# Reading a Nanobody Interface on a BrnT Family Toxin, Edit by Edit

The target is a BrnT family toxin from Acidobacteriota, and the sequence shown may be one domain of it. BrnT toxins are ribonucleases, held in check by a partner antitoxin, BrnA. All structures and outcomes described here are computed predictions, not laboratory measurements.

Target sequence: MDNSNFDWDDANILHLAEHQVSPEEAEEVVLGDPMELQFAKSAQGEDRWEYLGETVPGRFLLVVISMRGEKVRVVTAYEPIRRLKLIYLRFRQETNERF

The binder is a nanobody, numbered sequentially along the chain shown rather than by an antibody scheme.

Starting binder sequence: EVQLVESGGGLVQAGDSLRLSCTASGRISSRTDMAWFRQAPGKEREFVSVIRPSRGSTDYADSVRGRFSISADSAKNTVYLQMNSLKPEDTAVYYCAVAKFKLRALAARPDAYEHWGQGTQVTVSS

This is the structural model for those sequences.
Amino acid sequence: MDNSNFDWDDANILHLAEHQVSPEEAEEVVLGDPMELQFAKSAQGEDRWEYLGETVPGRFLLVVISMRGEKVRVVTAYEPIRRLKLIYLRFRQETNERF
Amino acid sequence: EVQLVESGGGLVQAGDSLRLSCTASGRISSRTDMAWFRQAPGKEREFVSVIRPSRGSTDYADSVRGRFSISADSAKNTVYLQMNSLKPEDTAVYYCAVAKFKLRALAARPDAYEHWGQGTQVTVSS
Repeated sequence: MDNSNFDWDDANILHLAEHQVSPEEAEEVVLGDPMELQFAKSAQGEDRWEYLGETVPGRFLLVVISMRGEKVRVVTAYEPIRRLKLIYLRFRQETNERF
Repeated sequence: EVQLVESGGGLVQAGDSLRLSCTASGRISSRTDMAWFRQAPGKEREFVSVIRPSRGSTDYADSVRGRFSISADSAKNTVYLQMNSLKPEDTAVYYCAVAKFKLRALAARPDAYEHWGQGTQVTVSS
């Protein structure tokens, strides 16, 4: 996956690895057509967004992002509870063109 | 590389309509989100409208909602902005751009866009 639009360093790579999520998996969710869950600010005032989506093979993830300049930074990513998957699937059923 | 060219700007009176066009050269997917932004003198580039083909949806800045309409003709690789009931406050250079992501939260952020056109001037006199 081309990561020119993403801000990766050892810190967030290692953090995602704690959840058994690779940078490629997180990128697939963000570059897909994910469902927005929530906006929040960090303690330092940085805007953050939570998104639900699937990797290309179909692994379901919640991905938290922020913006660093022109790049997206993946703050964290993990497999969420099953109820969120059901909400996501209903969201996708409203358009037949979702991948 | 994708290149975008805006056209259709000009000098008009308040209350007039204009239609802007944004034509892409090079390959873009018919599912790619496209947006219009504008920049008035002394101001930062601000979001105007986005079209999201995969969702079959459009969205607008509050300041133009109900007056402007975004549409696309994929056969012509062209996105349009129909601007009705123009006001002096709409005076700006209008830019089109390609979204890097399909993230609704980022739709109004210039940082989330690429392949910016050169812009077309719209001037609305009172």

The modelled site on the target mixes greasy and charged surface. Val30, Leu31, Trp49, Tyr51, Met67 and Val72 offer nonpolar or aromatic packing, while Asp33, Glu36 and Glu70 supply negative charge. Phe91 and Phe99 add aromatic surface near the end of the chain.

The starting nanobody meets this site mostly through CDR3. Its Phe101 sits among the target's Asn5, Phe6, Val30, Leu31 and Val72, its Leu103 rests on Pro34 and Tyr51, and its Lys100 pairs with Glu70. From CDR2, Arg55 forms a salt bridge with Asp33, and from CDR1, Arg31 packs against Phe99.

In what follows, each mutant is compared with the parent, meaning the best design so far.

## p.Ser54Thr + p.Phe101Tyr

The first mutant edits CDR2 and CDR3 together. In the parent, Ser54 only grazes the target's Asp33, Thr95 and Phe99, while Phe101 is buried against Asn5, Phe6, Val30, Leu31 and Val72.

The model suggests that p.Ser54Thr + p.Phe101Tyr leaves affinity for the target far lower than before. No trustworthy pose emerges, so the new contacts cannot be read. One plausible reason is that tyrosine brings a polar hydroxyl into a largely nonpolar pocket, but the edits are not separated here. The parent is unchanged.

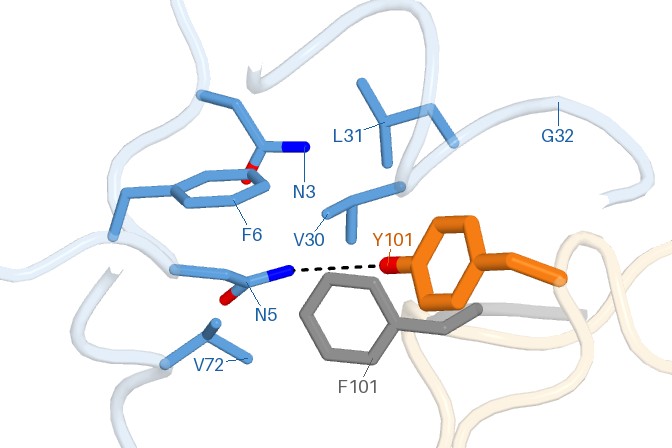
Close-up of p.Phe101Tyr near the target's Val30, Leu31 and Val72, with the old side chain gray, the new one orange and the target's residues blue. Here and below, any dashes link polar atoms that lie close in one sampled model; the discussion ignores those that don't recur across predictions.

## p.Arg52Asn + p.Ala105Arg

Arg52, in CDR2, has no lasting contact with the target. Ala105, in CDR3, packs on Trp49, and its backbone hydrogen-bonds to Glu36 and Tyr51.

Predicted binding to the target after p.Arg52Asn + p.Ala105Arg: sharply reduced, tentatively. The modelled complex is too uncertain to show what either new residue touches. Arginine is far larger than alanine, so crowding beside Trp49 is a reasonable inference. The parent stays as it was.

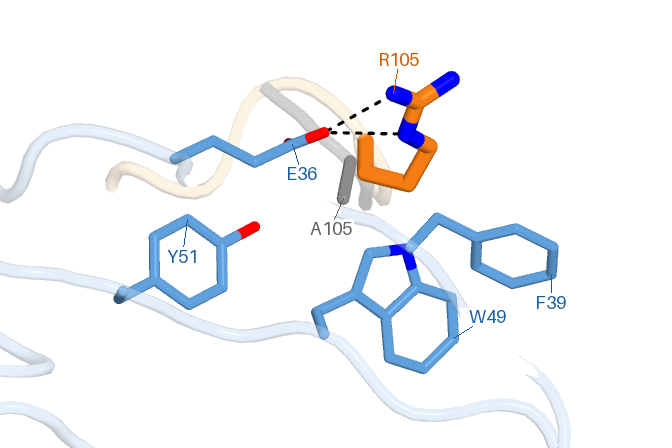
Close-up of p.Ala105Arg near the target's Glu36, Trp49 and Tyr51.

## p.Leu103Ile + p.Ala105Phe

Both edits fall in CDR3. Leu103 packs on the target's Pro34 and Tyr51; Ala105 is the same small residue beside Trp49, with its backbone bonded to Glu36 and Tyr51.

Adding p.Leu103Ile + p.Ala105Phe to the binder is expected to make binding much weaker. Again the model does not commit to a pose. Phenylalanine is nonpolar but much bulkier than alanine, so size may be the difficulty at 105, though isoleucine's share is unknown. The parent carries on without either edit.

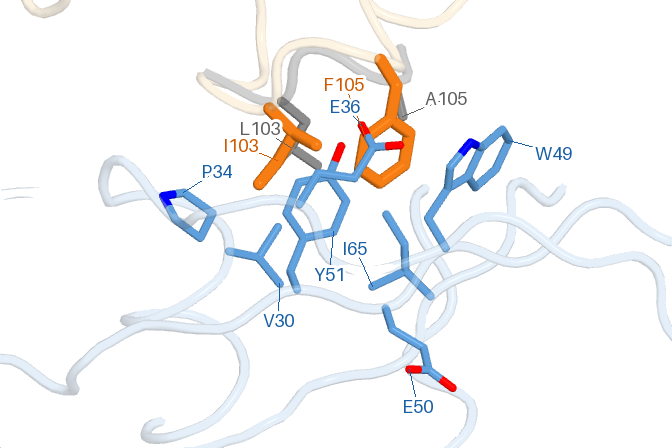
Close-up of p.Ala105Phe and p.Leu103Ile near the target's Pro34, Trp49 and Tyr51, with the mutant laid onto the parent's pose.

## p.Ser30Arg + p.Ala105Pro

Ser30, in CDR1, makes no steady contact. Ala105 still packs on Trp49 and bonds through its backbone to Glu36 and Tyr51.

The model suggests that p.Ser30Arg + p.Ala105Pro leaves affinity for the target higher than before. Arg30 now packs on Arg98 and Phe99, and Pro105 packs on Trp49, Ile65 and Met67. The pose shifts as well: Arg104 gains a salt bridge with Glu36 and Lys102 one with Asp33, while Arg55 loses its salt bridge with Asp33 and Phe101 leaves Asn5 and Phe6. Proline's compact, nonpolar ring plausibly suits the greasy patch, but the gain belongs to the pair. Both edits enter the parent.

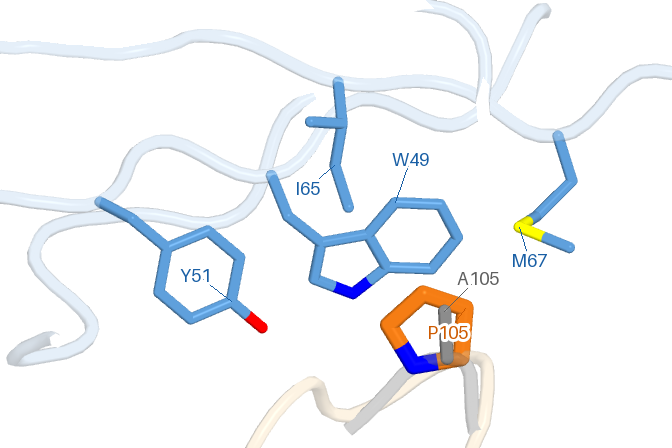
Close-up of p.Ala105Pro near the target's Trp49, Tyr51, Ile65 and Met67, with the old binder laid onto the new pose.

## p.Arg55Phe + p.Leu103Glu

In the shifted pose, the side chain of Arg55 hydrogen-bonds to the backbone of Glu36. Leu103 now packs on Val30, Tyr51 and Ile65.

Predicted binding to the target after p.Arg55Phe + p.Leu103Glu: sharply reduced, tentatively. No dependable pose is available for the new side chains. Glutamate would put a negative charge where leucine meets mostly nonpolar surface, a likely penalty, although the loss of Arg55 may matter too. Neither edit is kept.

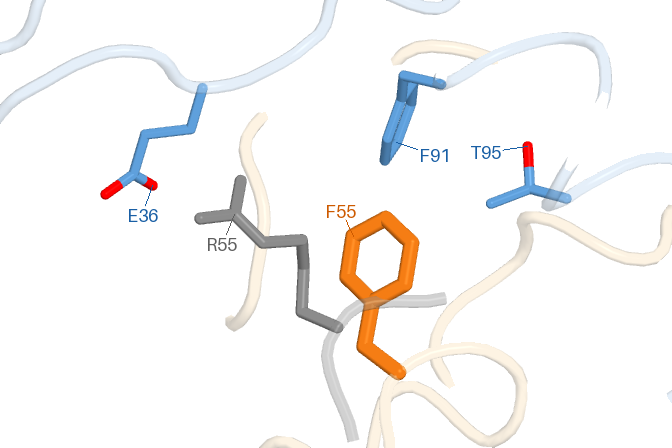
Close-up of p.Arg55Phe near the target's Glu36, Phe91 and Thr95, with the mutant laid onto the parent's pose.

## p.Arg55Gly + p.Phe101His

Arg55 makes the same hydrogen bond to the backbone of Glu36. Phe101, after the shift, packs on the target's Met1 and Leu31.

Adding p.Arg55Gly + p.Phe101His to the binder is expected to make binding much weaker. The prediction leaves the new contacts unresolved. Glycine has no side chain with which to replace arginine's hydrogen bond, and histidine is more polar than phenylalanine; either could contribute. The parent remains in place.

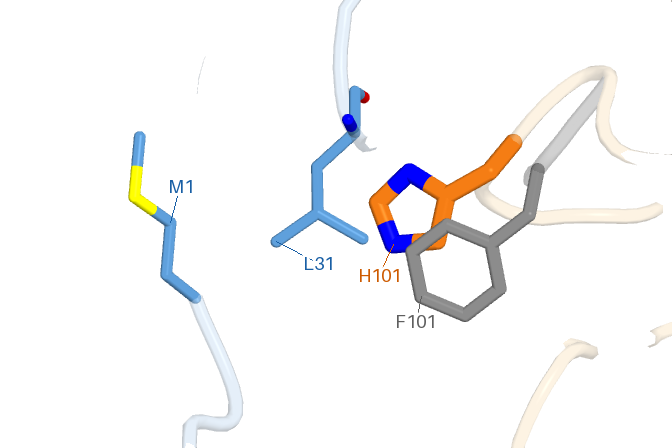
Close-up of p.Phe101His near the target's Met1 and Leu31.

## p.Arg104Lys

This edit stands alone, so its effect can be read directly. Arg104, in CDR3, forms a salt bridge with Glu36, packs on Trp49 and hydrogen-bonds through its backbone to Tyr51.

The model suggests that p.Arg104Lys leaves affinity for the target lower than before. Lys104 keeps only the backbone bond to Tyr51, and Arg31 stops packing on Thr95. Lysine is also positively charged, but its smaller charged group probably serves less well beside both Glu36 and Trp49. Arginine stays in the parent.

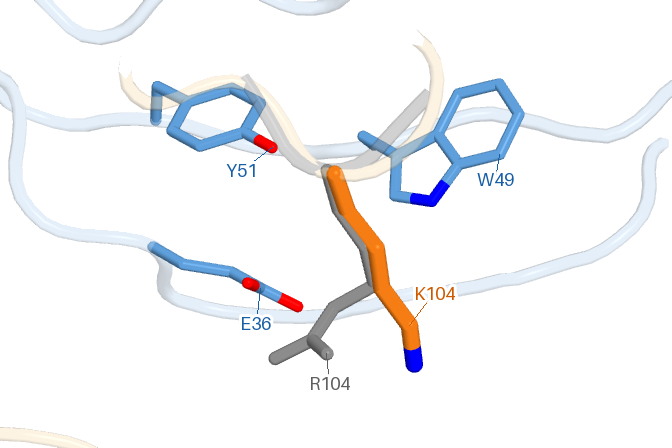
Close-up of p.Arg104Lys near the target's Glu36, Trp49 and Tyr51.

## p.Pro105Glu

Another single edit tests the neighboring position. Pro105 packs on the target's Trp49, Ile65 and Met67.

Predicted binding to the target after p.Pro105Glu: reduced, tentatively. Glu105 gains a hydrogen bond to Tyr51 and still touches Trp49, but it sits close to Glu36, which carries the same charge. The pose moves, and Lys102 loses its salt bridge with Asp33, even as Ser54 gains a hydrogen bond to that residue. Repulsion between the two acids is the simplest inference. Proline is retained.

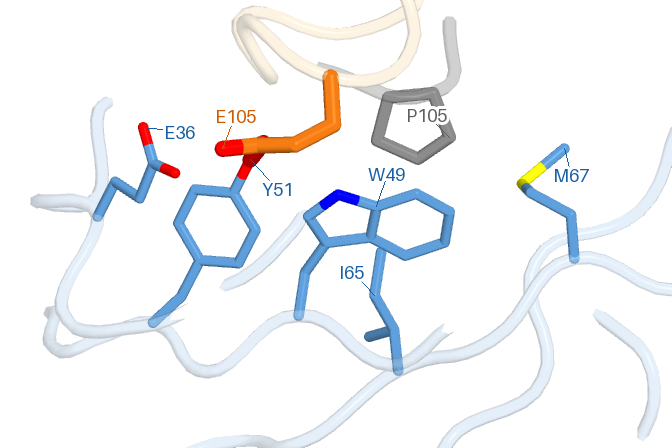
Close-up of p.Pro105Glu near the target's Glu36, Trp49, Tyr51, Ile65 and Met67.

## p.Ser29Trp

Ser29 lies in CDR1, where it has only slight contact with the target's Arg98 and Phe99.

Adding p.Ser29Trp to the binder is expected to make binding much weaker. The complex is not modelled firmly enough to place Trp29. Tryptophan is far bulkier than serine, so a clash with the existing fit is plausible but cannot be confirmed. Ser29 stays.

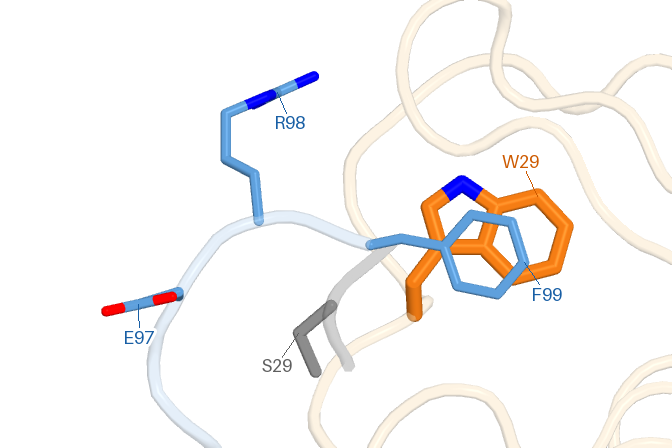
Close-up of p.Ser29Trp near the target's Glu97, Arg98 and Phe99, with the mutant laid onto the parent's pose.

## p.Ser54Ala

Ser54, in CDR2, packs on the target's Phe91 and Thr95. The edit removes its hydroxyl and changes nothing else.

The model suggests that p.Ser54Ala leaves affinity for the target much higher than before. Ala54 touches the same two residues. Elsewhere, Ile28 gains a backbone-to-backbone hydrogen bond with Phe99, and Arg31 packs on Arg92. A less polar side chain may sit more comfortably against Phe91, yet these modest changes do not fully explain so large an effect. Ala54 joins Arg30 and Pro105 in the parent.

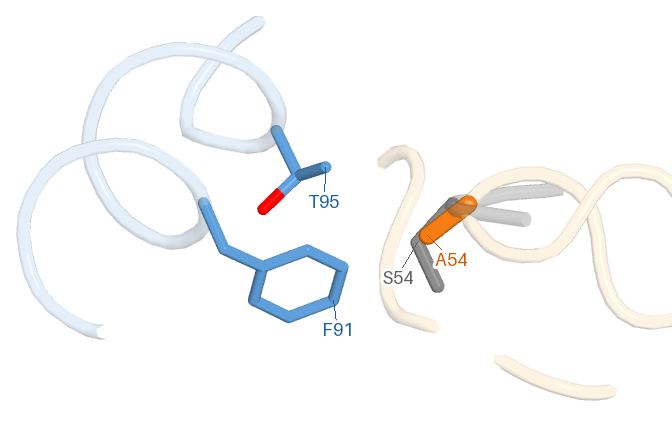
Close-up of p.Ser54Ala near the target's Phe91 and Thr95.

## p.Arg30Ser + p.Pro105Val

Here both positions from an earlier pair change again. Arg30 packs on Thr95 and Phe99 and shares a backbone-to-backbone hydrogen bond with Glu97; Pro105 packs on Trp49 and Met67.

Predicted binding to the target after p.Arg30Ser + p.Pro105Val: sharply reduced, tentatively. There is no reliable pose to inspect. Serine is too short to replace much of arginine's packing, which may contribute, but valine is also nonpolar and its effect remains unclear. The parent keeps Arg30 and Pro105.

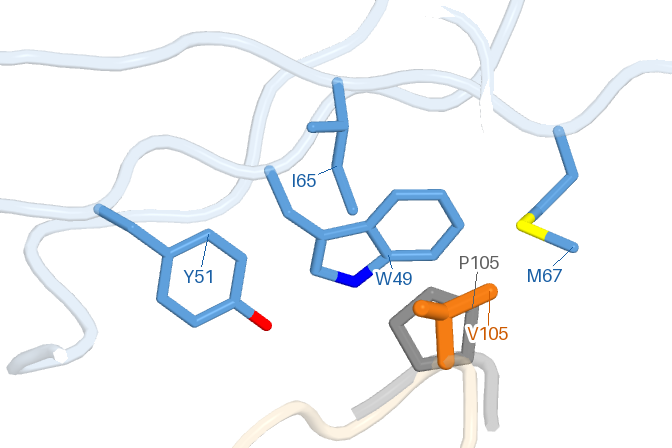
Close-up of p.Pro105Val near the target's Trp49, Tyr51, Ile65 and Met67, with the mutant laid onto the parent's pose.

## p.Leu103Met + p.Arg109His

Leu103 packs on Val30, Tyr51 and Ile65. Arg109, toward the end of CDR3, uses its side chain to hydrogen-bond to the backbone of Glu70.

Adding p.Leu103Met + p.Arg109His to the binder is expected to make binding much weaker. The new contacts stay undetermined. Methionine is nonpolar like leucine, so polarity cannot account for a problem at 103; histidine's shorter reach may cost the bond at 109. The parent is untouched.

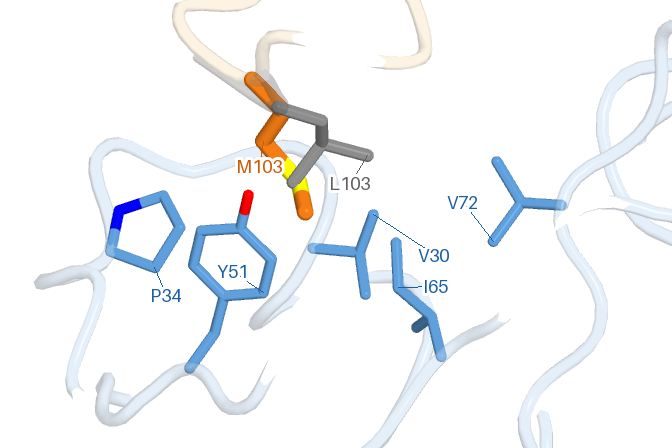
Close-up of p.Leu103Met near the target's Val30, Tyr51 and Ile65.

## p.Thr32Ile

Thr32, in CDR1, has only a fleeting contact with the target's Phe99.

The model suggests that p.Thr32Ile leaves affinity for the target far lower than before. Ile32 has no steady contact. Arg31 no longer packs on Phe91, Ala72 leaves Phe99 and Leu106 leaves Met1, while Arg109 now packs on Glu70. These scattered changes do not explain the size of the drop. Threonine stays.

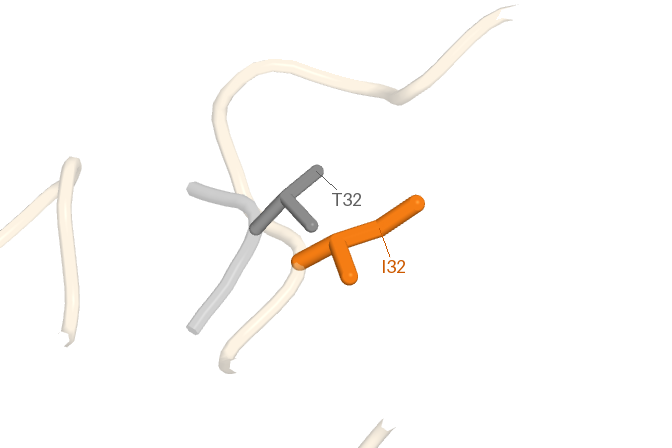
Close-up of p.Thr32Ile, where no target residue is close enough to be drawn.

## p.Ser29Ala + p.Arg109Ala

Ser29 lightly brushes Thr95, Glu97, Arg98 and Phe99. Arg109 holds its side-chain hydrogen bond to the backbone of Glu70.

Predicted binding to the target after p.Ser29Ala + p.Arg109Ala: sharply reduced, tentatively. The model offers no settled pose. Alanine cannot make arginine's side-chain hydrogen bond, which is a plausible cost at 109, but the contribution of position 29 is not isolated. Both original residues remain.

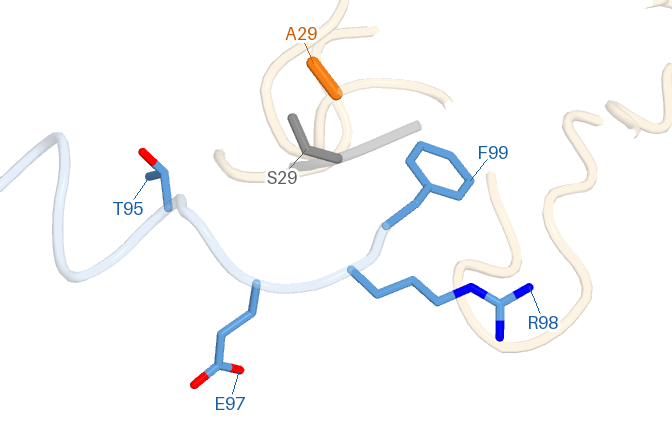
Close-up of p.Ser29Ala near the target's Thr95, Glu97, Arg98 and Phe99, with the mutant laid onto the parent's pose.

## p.Phe101Tyr + p.Arg104Asn

Phe101 packs on Met1 and Leu31. Arg104 combines its salt bridge to Glu36 with packing on Trp49 and a backbone hydrogen bond to Tyr51.

Adding p.Phe101Tyr + p.Arg104Asn to the binder is expected to make binding much weaker. Tyr101 keeps its packing and even gains a side-chain hydrogen bond to the backbone of Met1. Asn104 keeps only the backbone bond to Tyr51. Asparagine is uncharged and cannot form the salt bridge with Glu36, a likely part of the loss. The parent keeps Phe101 and Arg104.

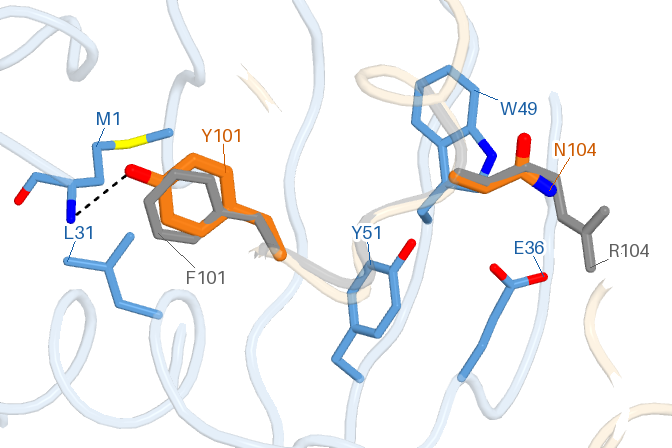
Close-up of p.Arg104Asn and p.Phe101Tyr near the target's Met1, Leu31, Glu36, Trp49 and Tyr51.

## p.Asp111Asn + p.Ala112Gly

These neighbors sit at the end of CDR3, and in the parent neither makes a steady contact with the target.

The model suggests that p.Asp111Asn + p.Ala112Gly leaves affinity for the target higher than before. Asn111 packs on Glu70 and its side chain hydrogen-bonds to that residue's backbone; Gly112 still touches nothing steadily. The pose shifts, bringing Arg31 and Ala54 onto Phe99 and giving Ala54 a backbone hydrogen bond to Arg98, while Ile28 loses its contacts with Phe99. Removing a negative charge near Glu70 is a sensible explanation, though glycine's role is not isolated. Both edits enter the parent.

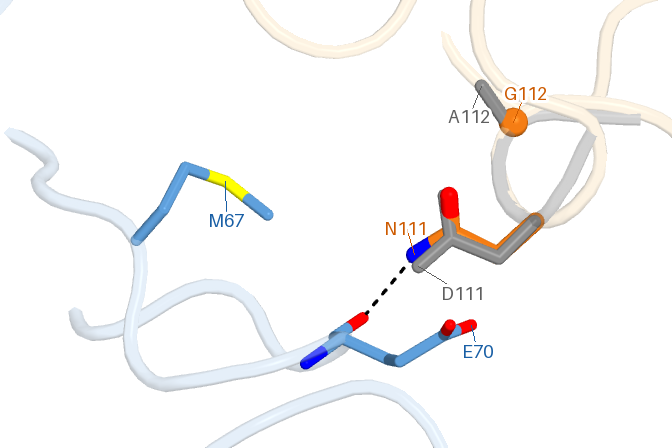
Close-up of p.Asp111Asn and p.Ala112Gly near the target's Met67 and Glu70, with the old binder laid onto the new pose.

## p.Arg55Tyr + p.Asn111Pro

In the new pose, Arg55 has a salt bridge with Asp33, a side-chain hydrogen bond to the backbone of Pro34 and packing on Phe91. Asn111 holds its contacts with Glu70.

Predicted binding to the target after p.Arg55Tyr + p.Asn111Pro: sharply reduced, tentatively. Tyr55 hydrogen-bonds to the backbone of Glu36 and packs on Glu36 and Phe91, but Pro111 has no steady contact. The pose shifts, and Ala54 loses Arg98 and Phe99. Tyrosine lacks the positive charge needed to pair with Asp33, a probable cost alongside the loss at 111. The parent stands.

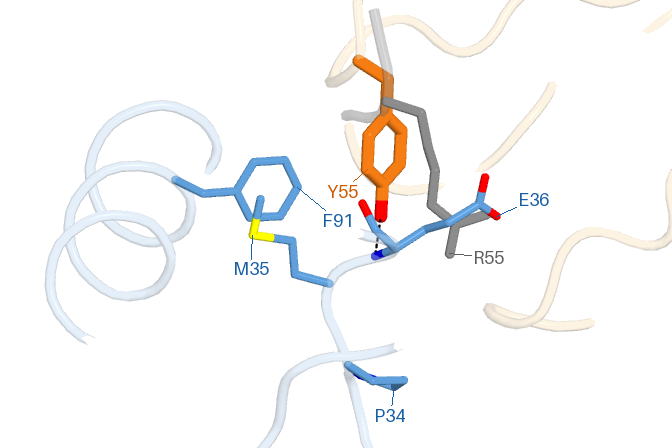
Close-up of p.Arg55Tyr near the target's Pro34, Glu36 and Phe91, with the old binder laid onto the new pose.

## The best design overall

The best design carries p.Ser30Arg + p.Ser54Ala + p.Ala105Pro + p.Asp111Asn + p.Ala112Gly, and its predicted affinity is far higher than that of the starting nanobody.

Final binder sequence: EVQLVESGGGLVQAGDSLRLSCTASGRISRRTDMAWFRQAPGKEREFVSVIRPARGSTDYADSVRGRFSISADSAKNTVYLQMNSLKPEDTAVYYCAVAKFKLRPLAARPNGYEHWGQGTQVTVSS

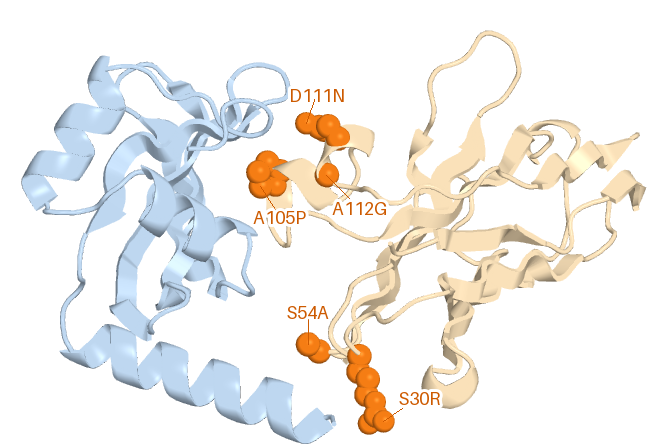
The whole final complex, with the target pale blue, the binder pale orange and the side chains that differ from the start shown as orange spheres.

## What this target wants from a binder

The predictions favor positive charge placed opposite the target's acids. Arg104 has the clearest support: lysine alone weakens predicted binding, and asparagine fares badly in a pair. Arg55 faces Asp33 in the final model, and phenylalanine, glycine and tyrosine all fail there, though always alongside another edit. Arg31 and Lys102 also pair with Asp33, but neither is tested by substitution.

The greasy center appears to want Phe101 and Leu103. Tyrosine and histidine do poorly at 101, as do isoleucine, methionine and glutamate at 103, but every one of those tests is paired. At 105, proline is preferred over glutamate in a direct comparison; its advantage over alanine is not isolated. Arginine, phenylalanine and valine also fail at 105 in pairs, so being nonpolar is not enough.

Around Phe91 and Phe99, small Ala54 is clearly favored over serine, while Arg30 has support only from paired edits. Tryptophan at 29 and isoleucine at 32 are best avoided. Near Glu70, the models favor Arg109 and a neutral, hydrogen-bonding Asn111, again with the doubt that paired edits leave. Above all, the predictions advise against adding negative charge beside Glu36, and against assuming that a similar side chain will be an adequate substitute.